The target is Hypoxic response protein 1 from Bacillota, or possibly one domain of it. Its site is mostly helical, with a nonpolar patch bordered by charged and polar side chains.

Target sequence: MKVRDVMSEEVECVRPDTPILEAAKIMQKSDVGSVPVCDNKRLLGIVTDRDIVVRGIASHGNPMSLNAGQVMSTDVVTVAPDTDVHQASALMSDHQVRRLPVVERGEICGMLALGDLAVERVHVNEAGEALSDISHGIQH

Starting 75-residue minibinder: SRRERLERELAEQKARGRRLLAKMRRLARILVAMGDATATPEDMRDLQGVFEAGEESEKAIARIRELKRELRALQ

The predicted pose of the binder on its target:
Amino acid sequence: MKVRDVMSEEVECVRPDTPILEAAKIMQKSDVGSVPVCDNKRLLGIVTDRDIVVRGIASHGNPMSLNAGQVMSTDVVTVAPDTDVHQASALMSDHQVRRLPVVERGEICGMLALGDLAVERVHVNEAGEALSDISHGIQH
Amino acid sequence: SRRERLERELAEQKARGRRLLAKMRRLARILVAMGDATATPEDMRDLQGVFEAGEESEKAIARIRELKRELRALQ
């Protein structure tokens, strides 16, 4: 089973100059803790609720004055659409992240969430292991 | 033993990280309420707690990484 078989293909990206409030609206609407930051389809980084807390609010005092580019993480773990789902699950556990951007030829083409793996893999032990590690201490 | 102490602390830091993550998940709702000018004094107190959780989360993640490295070195 490949990442492309279980990933979400509709990716709601923000731009580096997108205000943090707009990223927060996407997070609330989609019930997610992270939003990819892109230039067209090129992945530049990812903004997490944790990034906003740590880098934006605690450091600068006014999150409403910040843009996604100012708070995003640029050292982003990604997967390819042809990546095996077991490998993707291991990457989530190793990096303590709940979502991975799916990138092909330099362009984001999807998002893989841990929940997508759990739904598709009721019969597979690796999703259970990733959920155990991720539920106990994941930041991203 | 050293291994047992490291494993015990690793479990404690993972549990701490889960509690901190739960607090930080409140951020998006609070920011939207601030943008809509509907944030309450309770929301502003919660935001302060979110700030504190963020600082502690950095420490917990760093410590978890250190503990994992030390445990690998003992194998």

The binder's first helix lays Met24, Leu27, Ala28, Leu31 and Val32 across a surface that includes target Ala24, Ile52 and Val53. Its second helix holds target Arg50 through Ser57, Glu58 and Ile61. All structures and binding effects here come from computation, not experiment. Every swap is in the binder, and each mutant is built on the running best and compared with it.

The first mutant combines Leu21Gln, Val32Ile and Gly35Ala in the first helix with Phe51Thr in the second, and predicted binding is greatly improved. Gln21 hydrogen-bonds to the backbone of target Gln96, which a leucine side chain cannot do. Ile32 stays against target Lys25 and Gln28, Ala35 puts a methyl group on target Leu21, and position 51 moves from target Ile57 to Val53. Binder Arg25 also gains a salt bridge to target Asp31. The credit cannot be divided here, and all four swaps carry forward.

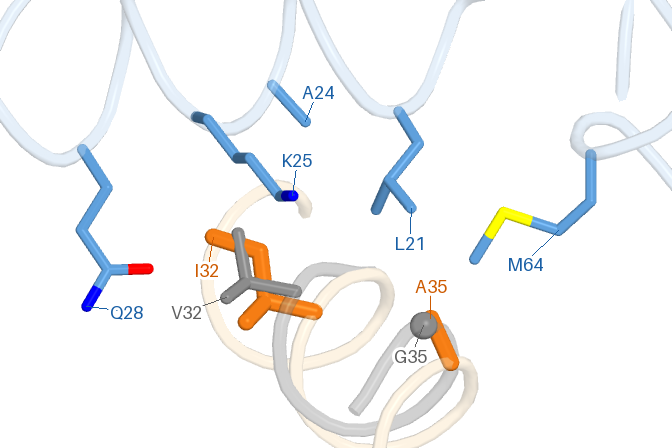
Val32Ile and Gly35Ala near target Leu21, Lys25 and Gln28, with old side chains gray, new ones orange and target residues blue. Dashes in these pictures mark polar contacts in a single prediction; the text goes by what most predictions agree on, which may be fewer bonds.

Gln21Leu, Ala28Ser, Ile32Lys and Ser57Tyr together have a strongly negative predicted effect. The model cannot place this mutant reliably, so any explanation rests on the old contacts. Leucine gives up the hydrogen bond at position 21, while lysine would bring a positive charge close to target Lys25.

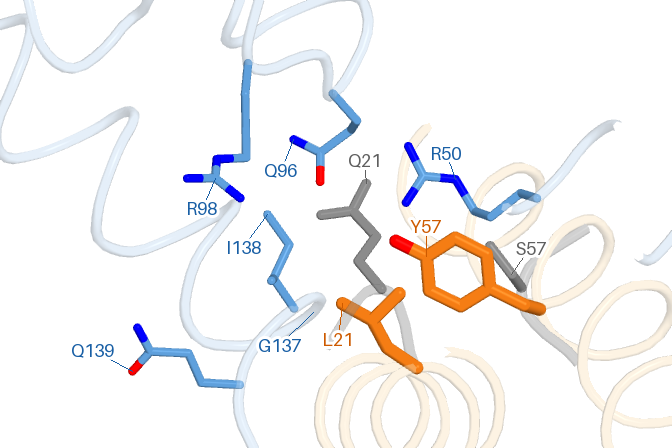
Gln21Leu and Ser57Tyr with target Arg50, Gln96 and Arg98.

Ala60Val, alone in the second helix, outperforms the running best in silico and is kept. Neither side chain makes a lasting contact with the target, so the interface does not explain the gain.

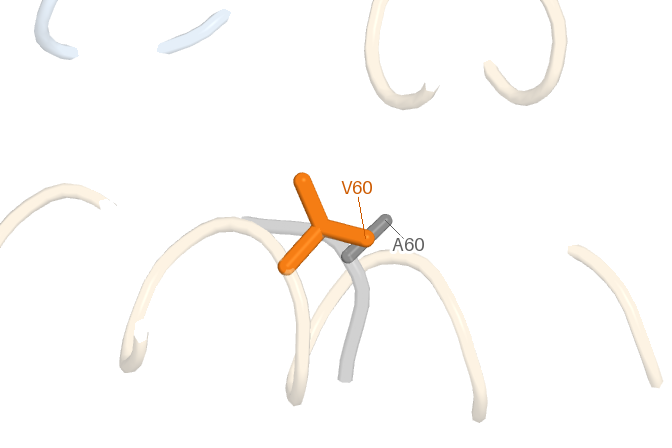
Ala60Val, with no target residue near enough to draw.

With Leu27Ser, Glu55Ser, Ser57Thr and Glu58Arg, predicted binding is sharply reduced. Ser27 hydrogen-bonds to the backbone of target Asp49 but loses leucine's packing against target Ile52 and Val53. On the second helix, Arg58 replaces a salt bridge to target Arg50 with a like charge. Lost nonpolar contact and repulsion are both plausible costs.

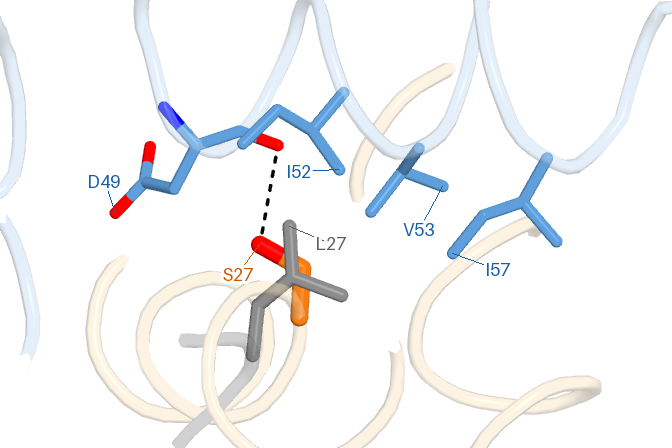
Leu27Ser beside target Asp49, Ile52 and Val53.

The mutant carrying Arg18Asp, Met34Leu, Glu58Ser and Lys59Arg is more likely to bind, by the model, and becomes the running best. Ser58 holds target Arg50 by a hydrogen bond in place of the salt bridge. Asp18 and Leu34 only graze the target, and Arg59 has no stable partner there. The binder shifts, bringing its Met24 onto target Val53 and its Ala28 onto target Asp49 and Ile52, while polar links to target Ser93, Asp94 and Gln96 disappear. The new seating may matter more than any one swap.

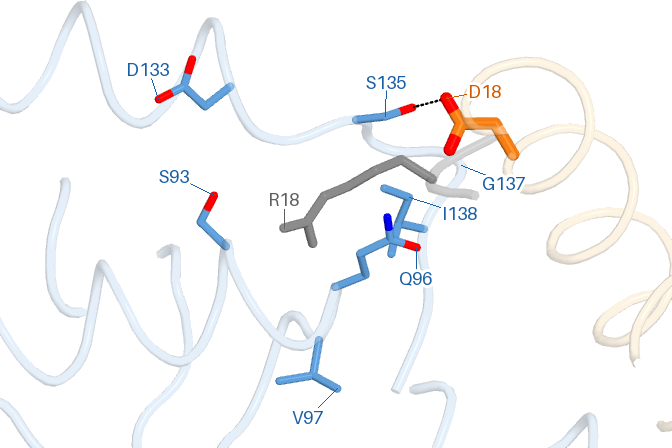
Arg18Asp near target Gln96, Asp133 and Ser135.

Next come Asp18Tyr, Ala28Ser, Ala35Ser and the loop swap Thr40Phe, which together score far below the running best. Tyr18 adds packing on target Gln96, Asp133, His136 and Ile138, while Phe40 finds no lasting contact. Both serines keep the neighbors the alanines had, including target Ile52, Leu21 and Met64. Burying hydroxyl groups against these nonpolar side chains may be the penalty, since a hydroxyl must shed water to sit there.

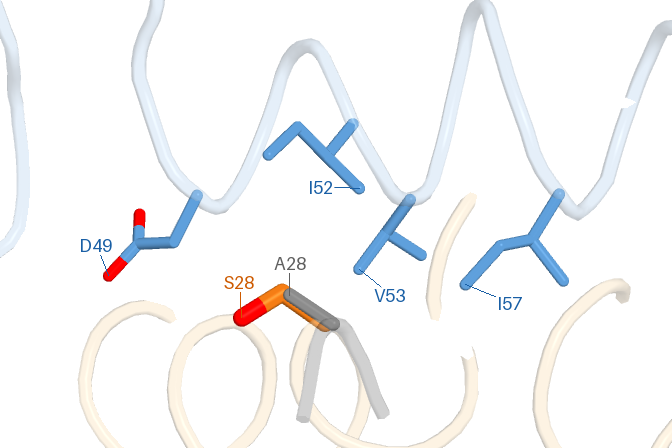
Ala28Ser facing target Asp49, Ile52 and Val53.

A mutant with Gln21Leu, Thr40His, Pro41Glu and Ala73Glu underperforms badly in silico. It adopts a different pose, with Leu21 against target Pro63 and His40 brushing target Arg50. Neither new glutamate, one near each end of the second helix, engages the target. The rearrangement makes it hard to blame any single swap.

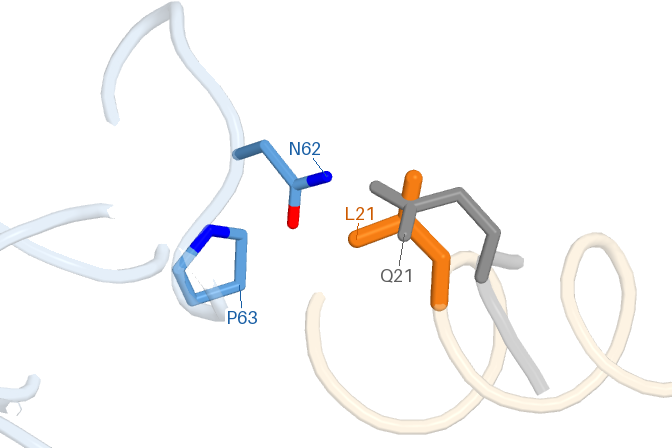
Gln21Leu near target Asn62 and Pro63, with the old binder laid onto the new pose.

Lys68Ser, late in the second helix, reduces predicted binding. The lysine lightly touches target Ser93, Asp94 and Gln96, and the shorter serine loses that reach. A loose attraction to target Asp94 may therefore be useful even without a firm salt bridge.

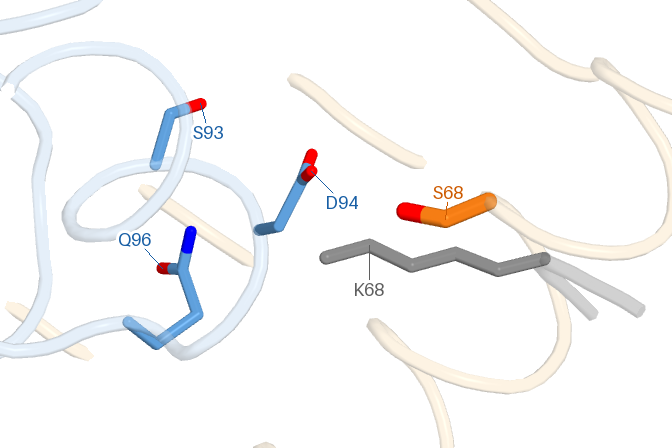
Lys68Ser with target Ser93, Asp94 and Gln96.

For Gln21Leu on its own, the predicted effect is strongly negative. In the running best, Gln21 only skims target Asp49, so its direct contacts explain little. With leucine the binder shifts: Ala28 leaves target Asp49 and Ile52, and Arg29 loses its salt bridge to target Asp31. Glutamine probably suits this polar edge better, and its loss may have contributed in the earlier mutants containing this swap.

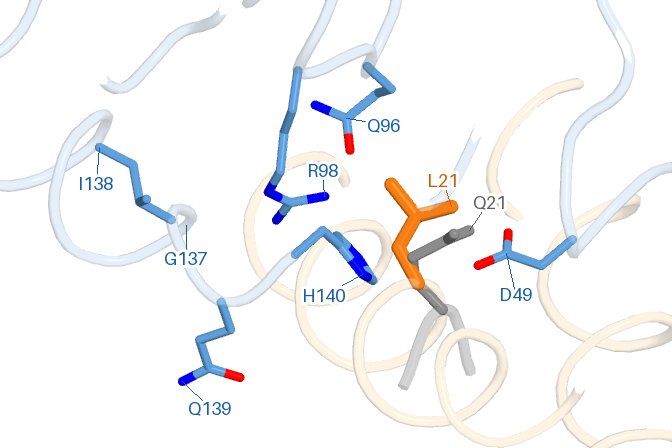
Gln21Leu among target Asp49, Gln96 and Arg98.

Val50Glu, in the second helix, makes the design far less likely to bind, by the model. Valine rests on target Ile57 and Ala58, whereas the mutant finds no dependable pose. A carboxylate is presumably costly to bury on a surface that offers it no charged partner.

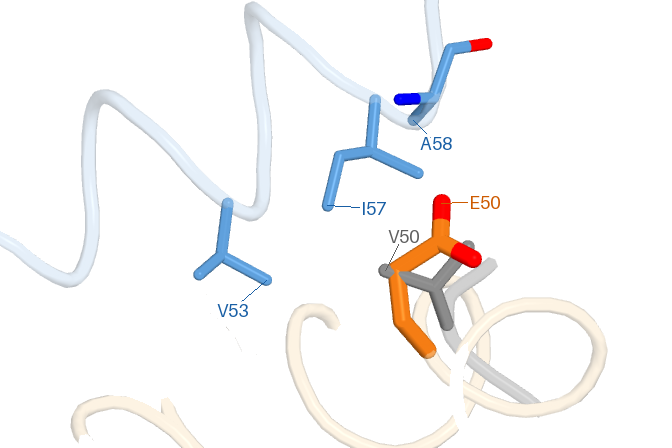
Val50Glu beside target Val53, Ile57 and Ala58.

The first-helix swap Ile32Gln scores far below the running best. Isoleucine packs against target Ala24, Lys25 and Gln28. Glutamine hydrogen-bonds to target Lys25 and touches target Leu21, but the binder shifts, losing the Arg29 salt bridge and the packing of Ala28 on target Asp49 and Ile52. A new hydrogen bond apparently does not repay the disturbed fit.

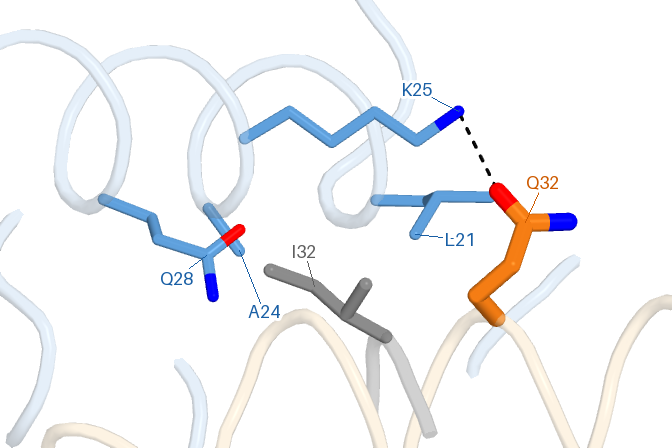
Ile32Gln with target Leu21, Ala24, Lys25 and Gln28.

After Leu34Gly, near the end of the first helix, predicted binding is greatly reduced. Leucine makes only glancing contact with target Met64, which hardly explains why the mutant has no reliable pose. Glycine's flexibility may destabilize the helix, or the missing side chain may weaken the binder's own packing.

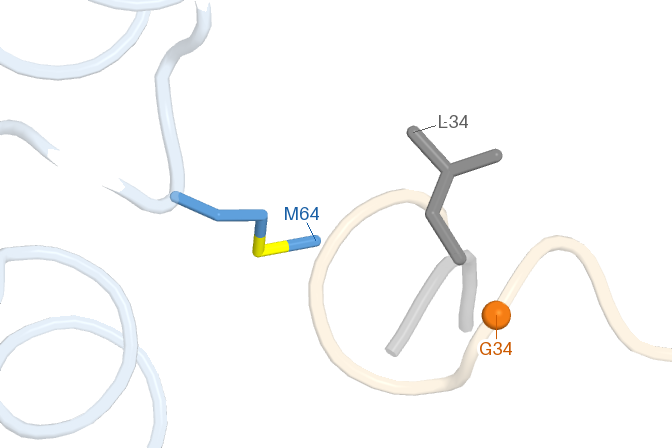
Leu34Gly near target Met64, with the mutant laid onto the earlier design's pose.

Combining Asp18Arg, Gln21Leu, Ile32Val and Ser58Gln has a large negative predicted effect. The smaller Val32 keeps only target Lys25, and Gln58 rests on target Val54 instead of bonding to target Arg50. Binder Ala28 and Arg29 lose the same contacts as with Gln21Leu alone, so that swap could account for much of the drop.

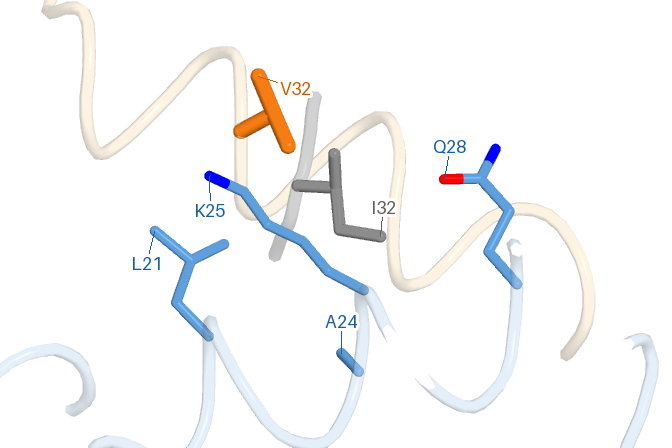
Ile32Val near target Ala24, Lys25 and Gln28.

The set Met24Ile, Leu27Trp, Arg29Ser and Gly54Phe underperforms in silico by a wide margin. Trp27 and Phe54 both pack broadly, sharing target Asp49 and Val53. However, the pose shifts, position 24 leaves target Arg50 and Val53, and the salt bridges from binder Arg25 and Arg29 to target Asp31 vanish. The bulky rings may push the helices out of place even as they add contacts.

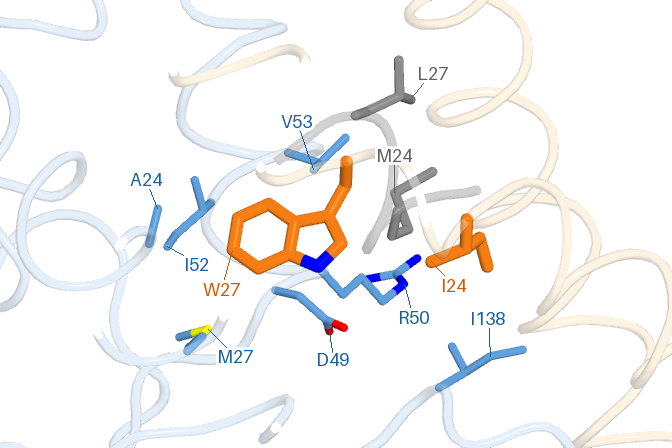
Leu27Trp and Met24Ile with target Asp49, Arg50, Ile52 and Val53.

Ile32Gln, Leu34Tyr, Thr51Arg and Ser58Glu leave the design much less likely to bind, by the model. No trustworthy pose emerges, so there are no new contacts to read. Ile32Gln is a natural suspect because it is harmful alone, though the other swaps may contribute.

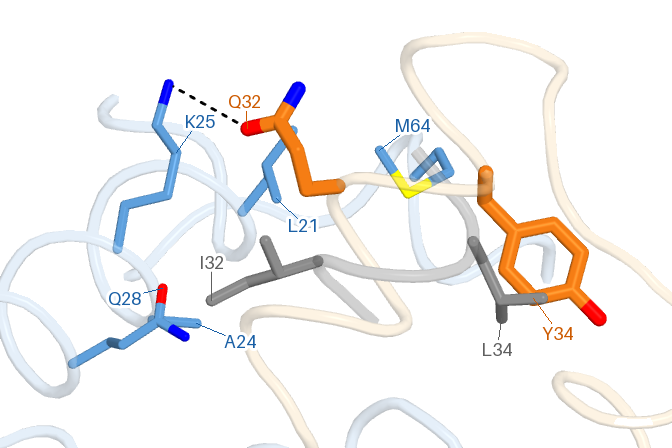
Ile32Gln and Leu34Tyr near target Leu21, Lys25, Gln28 and Met64.

With Asp18Arg, Ser57Asp, Ser58Asp and Arg59Lys, predicted binding is essentially unchanged, and the running best stays. Both new aspartates form salt bridges to target Arg50 where the serines made hydrogen bonds, while binder Ile61 loses its packing there. Arg18 and Lys59 have no lasting target contact. The added attraction may be offset by the lost packing and the cost of stripping water from charges.

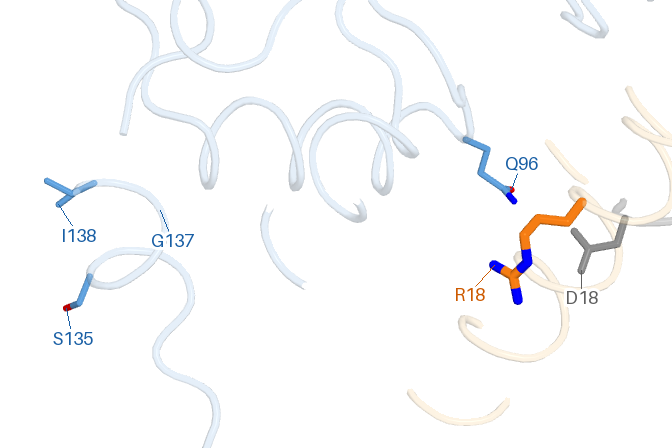
Asp18Arg near target Gln96, Ser135 and Ile138.

The best design overall is the fifth mutant, which carries Arg18Asp, Leu21Gln, Val32Ile, Met34Leu, Gly35Ala, Phe51Thr, Glu58Ser, Lys59Arg and Ala60Val. Its predicted binding is greatly improved over the start, and its interface is modelled with confidence.

Final sequence: SRRERLERELAEQKARGDRLQAKMRRLARILIALADATATPEDMRDLQGVTEAGEESSRVIARIRELKRELRALQ

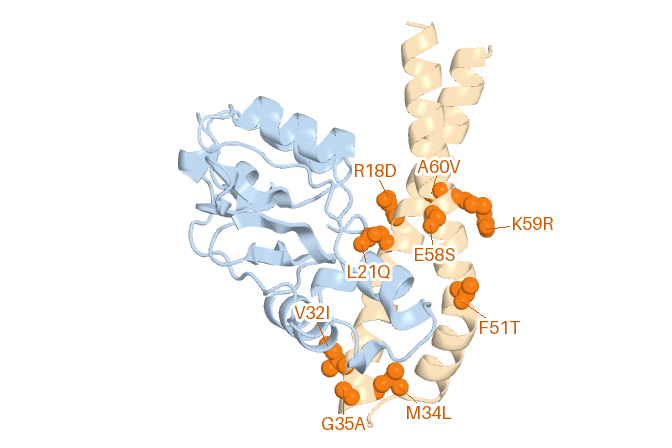
The final complex, with the target pale blue, the binder pale orange and side chains that differ from the start as orange spheres.

Against this target, the predictions favor a first helix with a closely fitted nonpolar face. Binder Met24 and Leu27 cover target Val53, and small Ala28 sits against target Asp49 and Ile52. Binder Leu31 and Ala35 meet target Leu21 and Met64, while Ile32 spans target Ala24, Lys25 and Gln28. At the edge, they favor glutamine over leucine at binder position 21, with Arg25 and Arg29 paired to target Asp31. On the second helix, they favor nonpolar Val50 against target Ile57 and Ala58, and serines or aspartates at positions 57 and 58 to engage target Arg50. Binder Leu34, Val60 and Lys68 are also worth keeping despite little or no direct contact.

The clearest things to avoid, judging by single swaps, are leucine at binder position 21, glutamine at 32, glycine at 34 and glutamate at 50. The combined mutants argue more tentatively against serine at 27, 28 or 35, large rings at 27 and 54, and a positive charge facing target Arg50.